Student: The target is a toxin-antitoxin protein from the Patescibacteria group, possibly one domain of it: MKDFHDWNKKKIEIDGFIEFQHPKEGEIWWCRLGVNIGSEVYGKGKEYTRPVLIINSEGSENCICIPLSSKVKNTKYSCIIKTDDDKLHTALLFQVRSIDKRRLKEKVYDLNKGEYKKVKIVFDKLFKI

The starting binder is a 63-residue minibinder: DEEEELTAEEEKMFLKAQMEVLRELMRIARRKMKKGKDKKKLKKKLRRLQEQYNQVRYKYLNQ

This is the structural model for those sequences.
Amino acid sequence: MKDFHDWNKKKIEIDGFIEFQHPKEGEIWWCRLGVNIGSEVYGKGKEYTRPVLIINSEGSENCICIPLSSKVKNTKYSCIIKTDDDKLHTALLFQVRSIDKRRLKEKVYDLNKGEYKKVKIVFDKLFKI
Amino acid sequence: DEEEELTAEEEKMFLKAQMEVLRELMRIARRKMKKGKDKKKLKKKLRRLQEQYNQVRYKYLNQ
């Protein structure tokens, strides 16, 4: 069962953070995605976190990220990538989003350049940039 | 294996996400222009982003 009340308390705390994280393109971070509606990707555990791939960090307060799922599934606008732990993950490009950098908890690692390139090619086609 | 199609709910969610991302990209480009960077290139990029945003918005409103 989703605990929207507890997540709301966490959101209030995050909104109060003074310092922003400084992610860079291609980094994977633990991100406080929270609990969300329906099939929207959500964060797990006590801090409602999920790994995300940073695809653009040029914004002062926001970055564009792609959530990762440990469920390997081939869906439209998704990429299966291999992470540093040699496990497969799905980059959910169809759930790409802009988030406040204060949602970012901790850097996990830099995605392998070849794997990142696969995701970036799909992202660039999607947004014609 | 075959690529799995998005559900109707996922398609709506995707269109909203695209509009959000496009707005952020346009915001970034406008800030760079105010700082005097590559104005000609950035104006062209803004036009493309705006066109893409309009297309996505049309699809979203006609779901």
């Amino acid at each position: 069962m989703k605990d929207f009340h507890d997540w709301n308390k966490k959101k209030i705390e995050i909104d109060g953070f003074i310092e922003f994280q400084h992610p860079k393109e291609g980094e994977i971070w633990w991100c406080r995605l929270g609990v969300n509606i329906g099939s929207e990707v959500y964060g797990k555990g006590k801090e409602y976190t999920r790994p995300v791939l940073i695809i653009n960090s040029e914004g002062s307060e926001n970055c564009i990220c792609i959530p990762l799922s440990s469920k390997v599934k081939n869906t439209k606008y998704s990429c299966i990538i291999k992470t540093d732990d040699d496990k497969l993950h799905t980059a959910l490009l169809f759930q790409v989003r802009s988030i406040d950098k204060r949602r970012l908890k901790e850097k996990v690692y830099d995605l392998n350049k070849g794997e990142y390139k696969k995701v970036k090619i799909v992202f660039d086609k999607l947004f014609k940039i | 294996d075959e690529e799995e199609e998005l559900t109707a709910e996922e398609e709506k969610m995707f269109l909203k996400a695209q509009m959000e991302v496009l707005r952020e990209l346009m915001r970034i480009a406008r800030r760079k222009m105010k700082k005097g960077k590559d104005k000609k290139k950035l104006k062209k990029k803004l036009r493309r982003l705006q066109e893409q945003y309009n297309q996505v918005r049309y699809k979203y409103l006609n779901q």

What does the site look like?

Tutor: The binder's first helix lies across the target's hydrophobic F94, V96, I64 and F127, reaching E58 at its far end. Its opening loop runs beside the target's K73 to Y77, and its second helix touches the target near F127. All structures and changes in binding here are computed, with no measurement to confirm them. Each step is compared with the template, the best design so far.

Student: What does F14Y + E24Q do?

Tutor: Predicted affinity decreases. Binder Y14 keeps phenylalanine's contacts with target Y77, F94 and L126, while Q24 stays against target I64 but loses S98. A hydroxyl in greasy surroundings or the lost charge could be responsible.

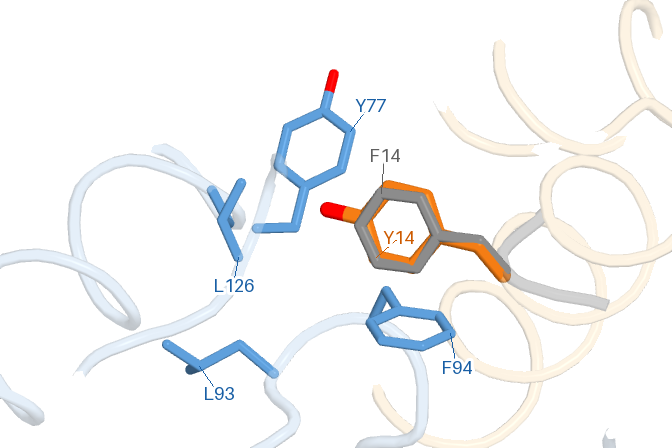
F14Y beside target Y77, F94 and L126, with the old side chain gray, the new one orange and target residues blue. Only one of the repeated predictions is pictured each time, with dashes for its possible hydrogen bonds; the text goes by what most predictions agree on, which may be fewer bonds.

Student: And E24M + L25W?

Tutor: Computed binding goes down sharply. Both binder positions lie against target I64 in the template, and the variant cannot be placed reliably. Tryptophan may be too bulky there, but that is an inference.

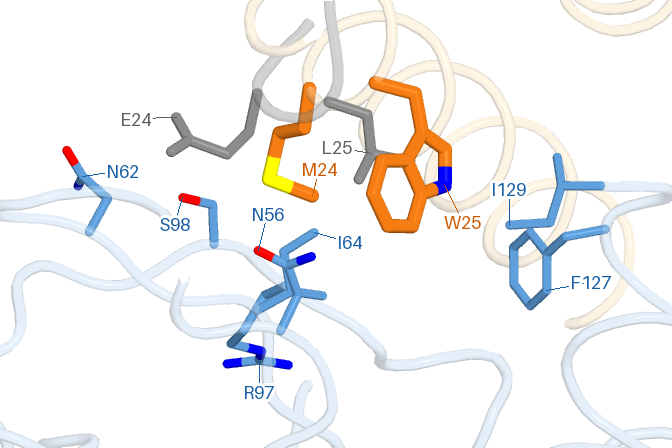
E24M + L25W near target I64 and S98.

Student: How about E4D + A17V + L25A + R48E?

Tutor: The set is strongly disfavored by the calculation, and no dependable pose emerges. In the template, binder E4 forms a salt bridge with target K73, A17 touches V96, L25 touches I64, and R48 grazes K128. Shortening E4 or L25, or crowding position 17, could each hurt.

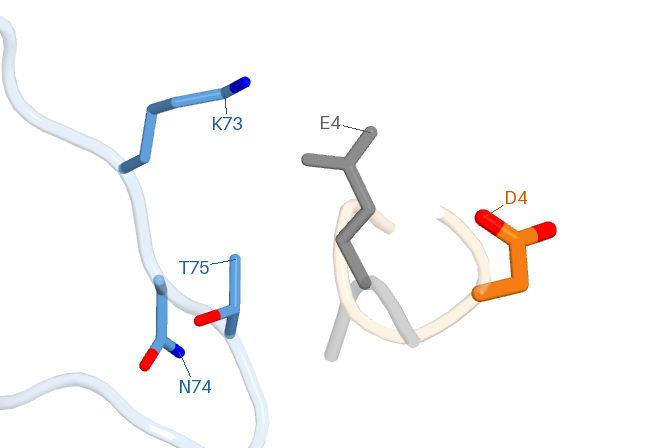
E4D near target K73, N74 and T75.

Student: What happens with L6R + Q18R?

Tutor: Predicted affinity increases, making this the template. Binder R18 rests against target F127 as glutamine did, F14 and A17 now reach that ring too, and E11 meets target Y77. Closer seating may explain the gain. Yet R6 gives up leucine's contacts with target K76 and F94 and approaches the like-charged K73, which loses its salt bridge to binder E4. The two arginines need not both be helping.

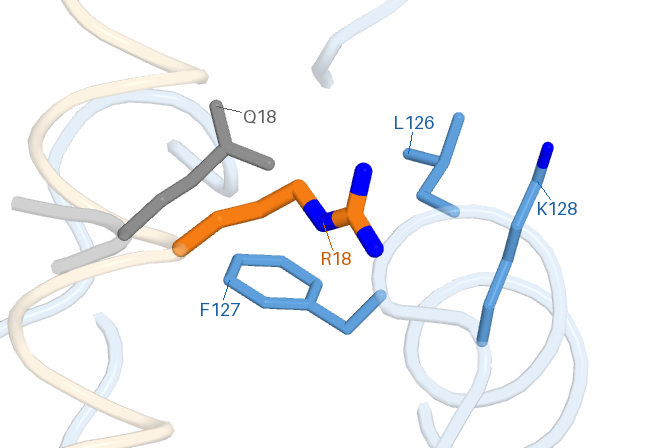
Q18R beside target L126, F127 and K128.

Student: What about F14Y + E24D + R27P + R31E?

Tutor: It is predicted to be very harmful. Binder Y14 adds a hydrogen bond to the target's L126 backbone, but the shorter D24 loses I64, and E20 loses R97 and S98. Positions 27 and 31 lose their faint contacts. Proline also tends to break helices, which may contribute.

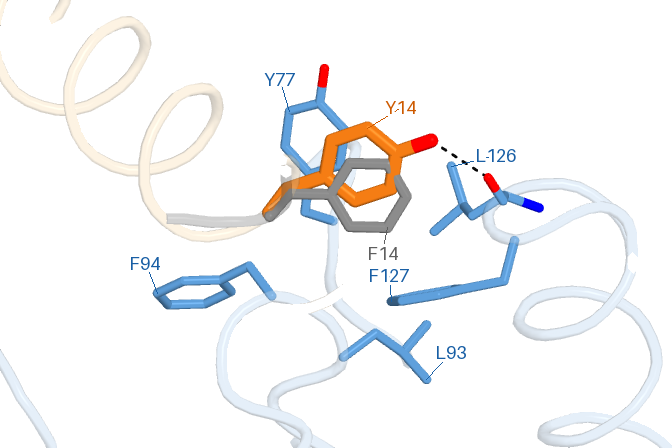
F14Y among target Y77, F94, L126 and F127.

Student: And F14L + E20I?

Tutor: Predicted affinity decreases steeply, leaving no trustworthy pose. The binder gives up the aromatic ring that sits among target Y77, F94, L126 and F127, along with the carboxylate that can hydrogen-bond to the target's S98 backbone. Either loss could matter.

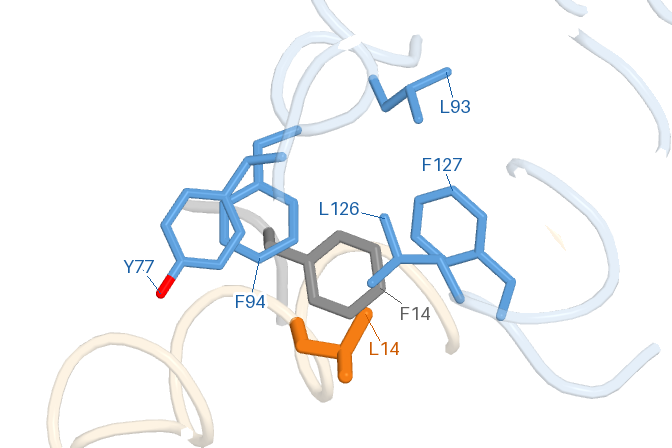
F14L among target Y77, F94, L126 and F127.

Student: How does V21W + I28H fare?

Tutor: The calculation heavily disfavors it and cannot settle on a pose. Binder V21 fits between target I64 and F127, where tryptophan probably lacks room. The template's I28 lies against target E58 and G59, and histidine's effect there cannot be separated out.

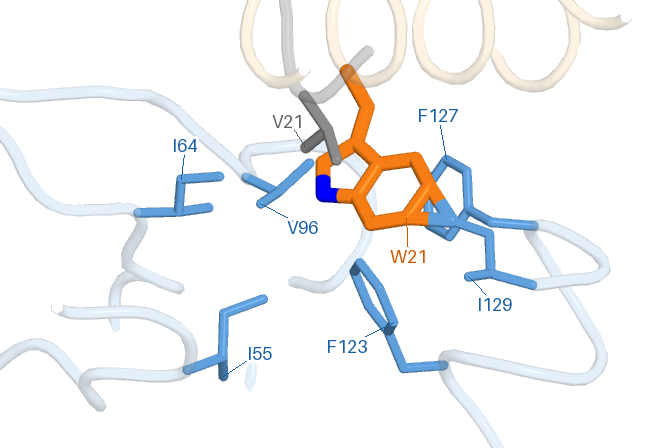
V21W near target I64, V96 and F127.

Student: Take R6W + E11Y + M13Y + A17V.

Tutor: Computed binding goes down a long way, with the binder's placement uncertain. In the template, binder E11 hydrogen-bonds to target Y77, M13 touches E40, F94 and Q95, and A17 sits against V96 and F127. Larger side chains might prevent such close seating.

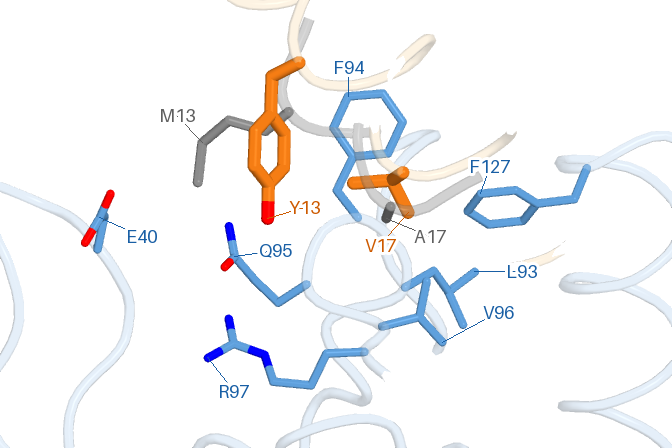
M13Y + A17V near target E40, Q95, V96 and F127.

Student: What of E11L + V21M?

Tutor: This pair is predicted to be severely harmful, and yields no reliable pose. Leucine cannot make binder E11's hydrogen bond to target Y77. Methionine keeps position 21 hydrophobic, but may be too long for the space between target I64 and F127.

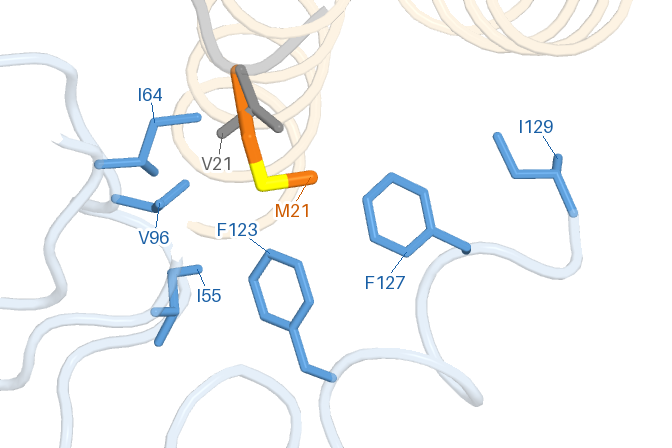
V21M near target I64, F123 and F127.

Student: And R6W + E11Y on their own?

Tutor: Predicted affinity decreases greatly. Binder W6 reaches target K76, F94 and L126, but Y11 loses Y77, which binder E10 takes over, and M13 leaves target E40 and Q95. A pose survives this time, suggesting that M13Y, A17V or both helped unsettle it earlier.

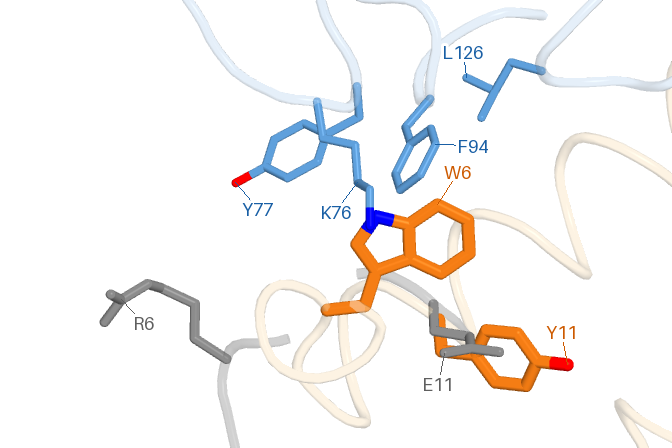
R6W + E11Y near target K76, Y77, F94 and L126, with the old binder laid onto the new pose.

Student: What does E11D + F14M + E20D + E24K give?

Tutor: Computed binding goes down substantially. Binder D11 gains a salt bridge to target K76, M14 keeps phenylalanine's neighbors, and K24 trades target S98 for hydrogen bonds with N62 and the E58 backbone. The shorter D20 only brushes target R97 and S98. That retreat or the missing ring may matter, but the contacts alone don't explain so large a drop.

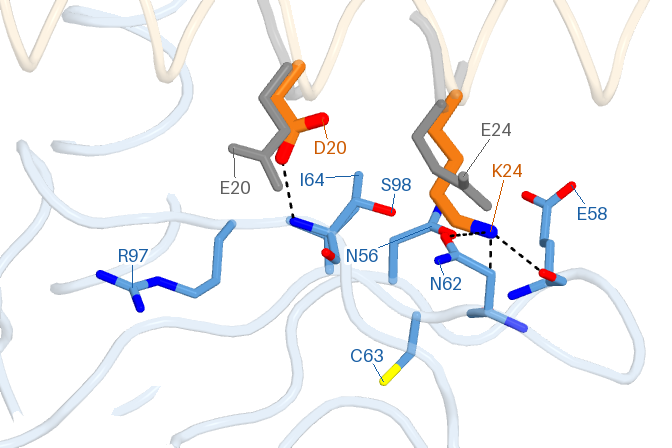
E24K + E20D near target E58, N62, R97 and S98.

Student: How about E10Y + M13H?

Tutor: It is strongly disfavored by the calculation, with no credible pose. Both binder positions touch target F94 in the template, and M13 also reaches E40 and Q95. Rigid rings may fit this partly polar edge less well than flexible chains.

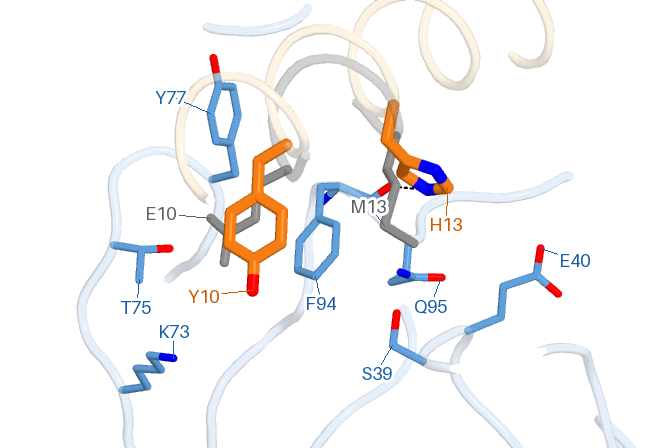
M13H + E10Y near target E40, F94 and Q95.

Student: And E11D + V21Q + E24M + R31Y?

Tutor: Predicted affinity decreases markedly, and the pose becomes unreliable. Binder Q21 would put a polar amide between the hydrophobic target I64 and F127, and M24 cannot keep glutamate's hydrogen bond to S98. Both are plausible costs, though neither is isolated.

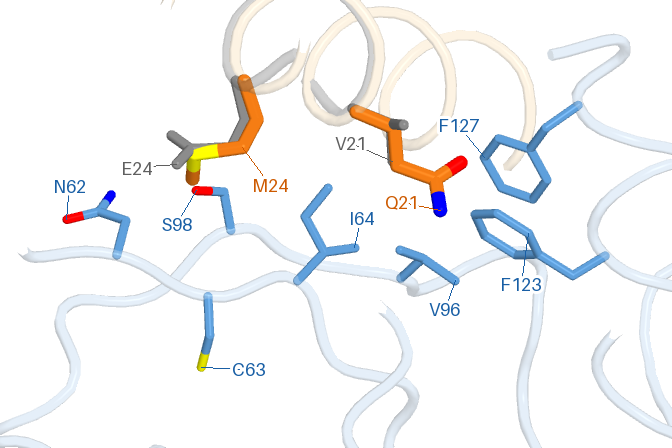
V21Q + E24M near target I64, S98 and F127, with the variant laid onto the earlier design's pose.

Student: What happens with A17G + R18Q?

Tutor: The pair is predicted to be helpful and becomes the template. The restored binder Q18 still lies against target F127 and also hydrogen-bonds to its backbone. G17 hardly meets target V96, but binder F14 now reaches L93 and V96, while E20 and E24 loosen from target S98. Glycine usually weakens a helix, but here it may let the neighbors settle closer.

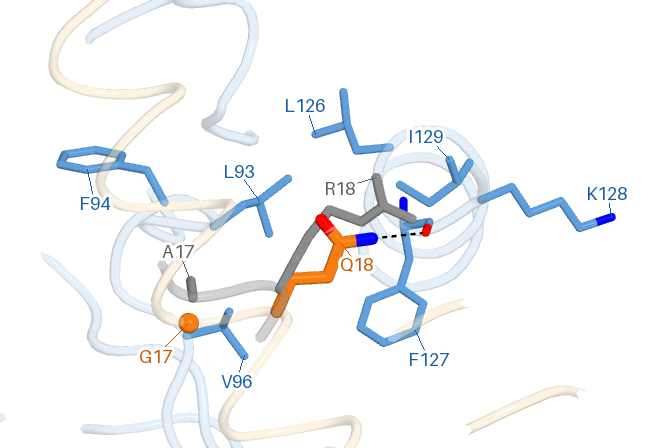
R18Q + A17G near target L93, V96 and F127.

Student: What about E9A + E24H + I28V + R31N?

Tutor: Computed binding goes down by a wide margin. Binder H24 gains a hydrogen bond to the target's E58 backbone, but V28 loses G59, N31 loses a faint contact, and A9 has no lasting partner. Elsewhere, binder F14 loses target F123, L22 loses F127, and Q18 loses its hydrogen bond. Perhaps the helix shifts, trading hydrophobic contact for a gain at the edge.

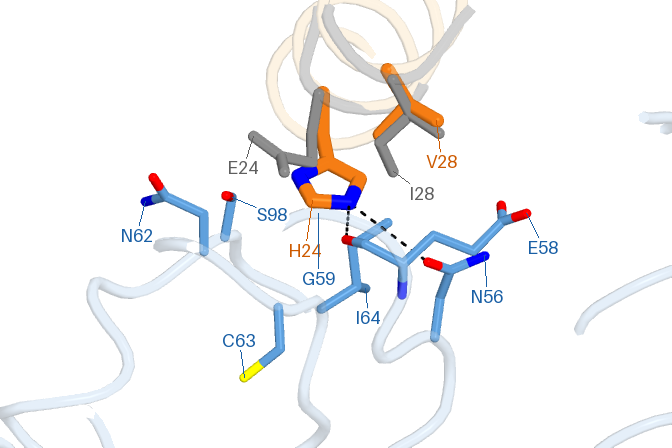
E24H + I28V near target E58, G59, N62 and I64.

Student: And R6L + E10Q + M13E + L22F?

Tutor: This combination is favored by the calculation and is carried forward as the template. Binder L6 removes a positive charge near target K73 and rests against Y77 and F94. E13 hydrogen-bonds to target Q95 and the V41 backbone, which methionine's side chain did not. Q10 keeps target F94 but loses T75 and Y77, and F22 sets an aromatic ring against F127. The binder's opening loop also gains backbone hydrogen bonds with target N74. No single substitution can claim the credit.

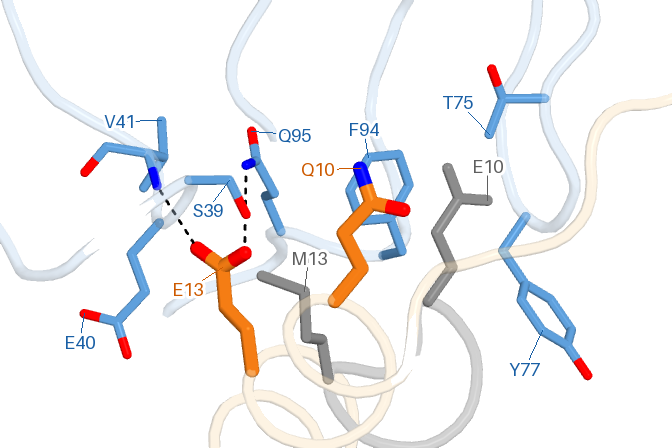
M13E + E10Q near target E40, V41, F94 and Q95.

Student: How does Q10I + G17E + K32R + Q52W do?

Tutor: Predicted affinity decreases sharply, and the binder adopts a different pose. Binder I10 moves from target F94 to F4, N36 and I37, E17 forms a salt bridge with target R103, and W52 lies against F94 and F127. R32 loses lysine's salt bridge with target E58. Possibly glutamate cannot fit where glycine sat, displacing the helix.

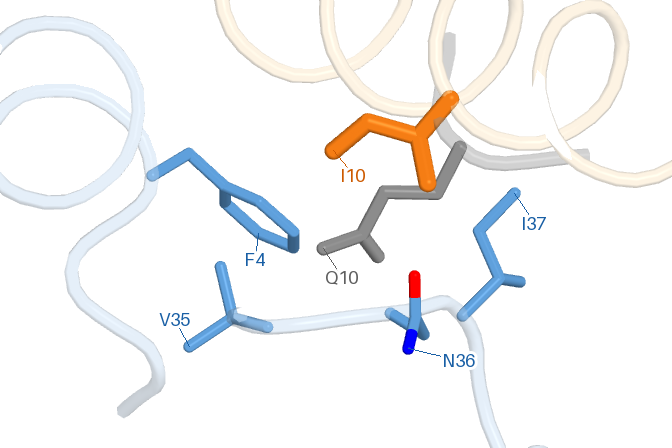
Q10I near target F4, N36 and I37, with the old binder laid onto the new pose.

Student: And D1N + E2L?

Tutor: It is predicted to be harmless, with about the same result, so the template stays. Binder position 1 hydrogen-bonds to target N74 through its backbone, which either residue can do, and position 2 only skims N74.

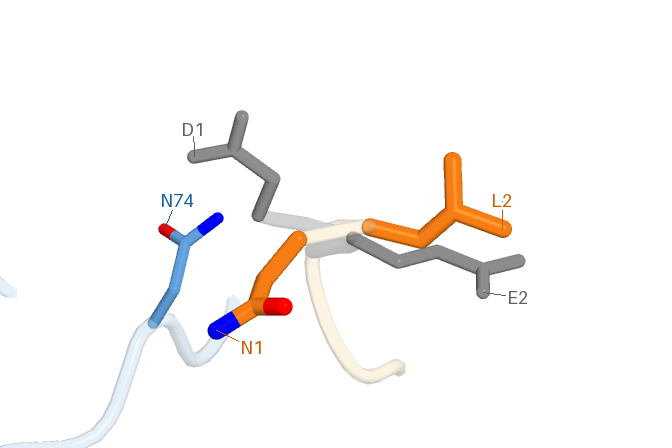
D1N + E2L beside target N74.

Student: Which design is best overall?

Tutor: The one made by R6L + E10Q + M13E + L22F. Positions 6 and 18 are back to their original residues, so it differs from the start by E10Q + M13E + A17G + L22F. Its predicted binding is far better than the start's, and its modelled interface is confident.

Its sequence is: DEEEELTAEQEKEFLKGQMEVFRELMRIARRKMKKGKDKKKLKKKLRRLQEQYNQVRYKYLNQ

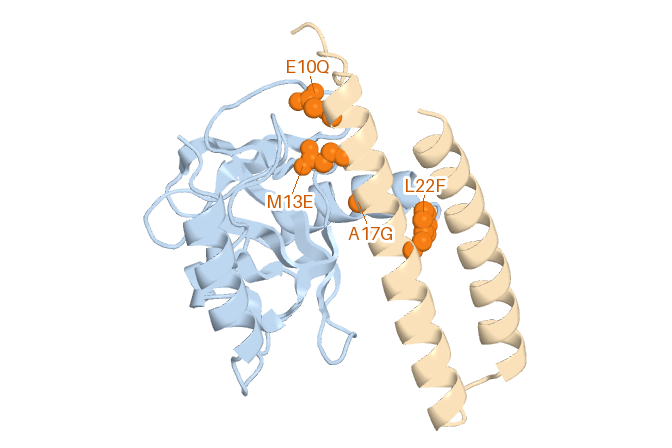
The final complex, with the target pale blue, the binder pale orange and side chains that differ from the start as orange spheres.

Student: So what does this target want from a binder?

Tutor: The predictions favor a hydrophobic stripe along the first helix: F14 against target Y77 and F94, a compact V21 among I64, V96 and F127, L25 against I64, and F22 against F127. Leucine suits binder position 6, and glycine or alanine position 17.

Around that stripe, they favor polar partners: binder E13 for target Q95 and V41, E20 for the S98 backbone, K32 for E58, and glutamines at 18 and 52 beside F127. The binder's opening loop pairs with the backbone of target N74 and K76.

The calculation disfavors every tested design that enlarges binder position 17 beyond alanine, replaces F14, E20, V21, E24 or L25, or puts rings at 10, 11 or 13. Those substitutions always come with others, so each warning is tentative. It also pays to avoid chasing a new hydrogen bond or salt bridge at the expense of how the whole helix sits.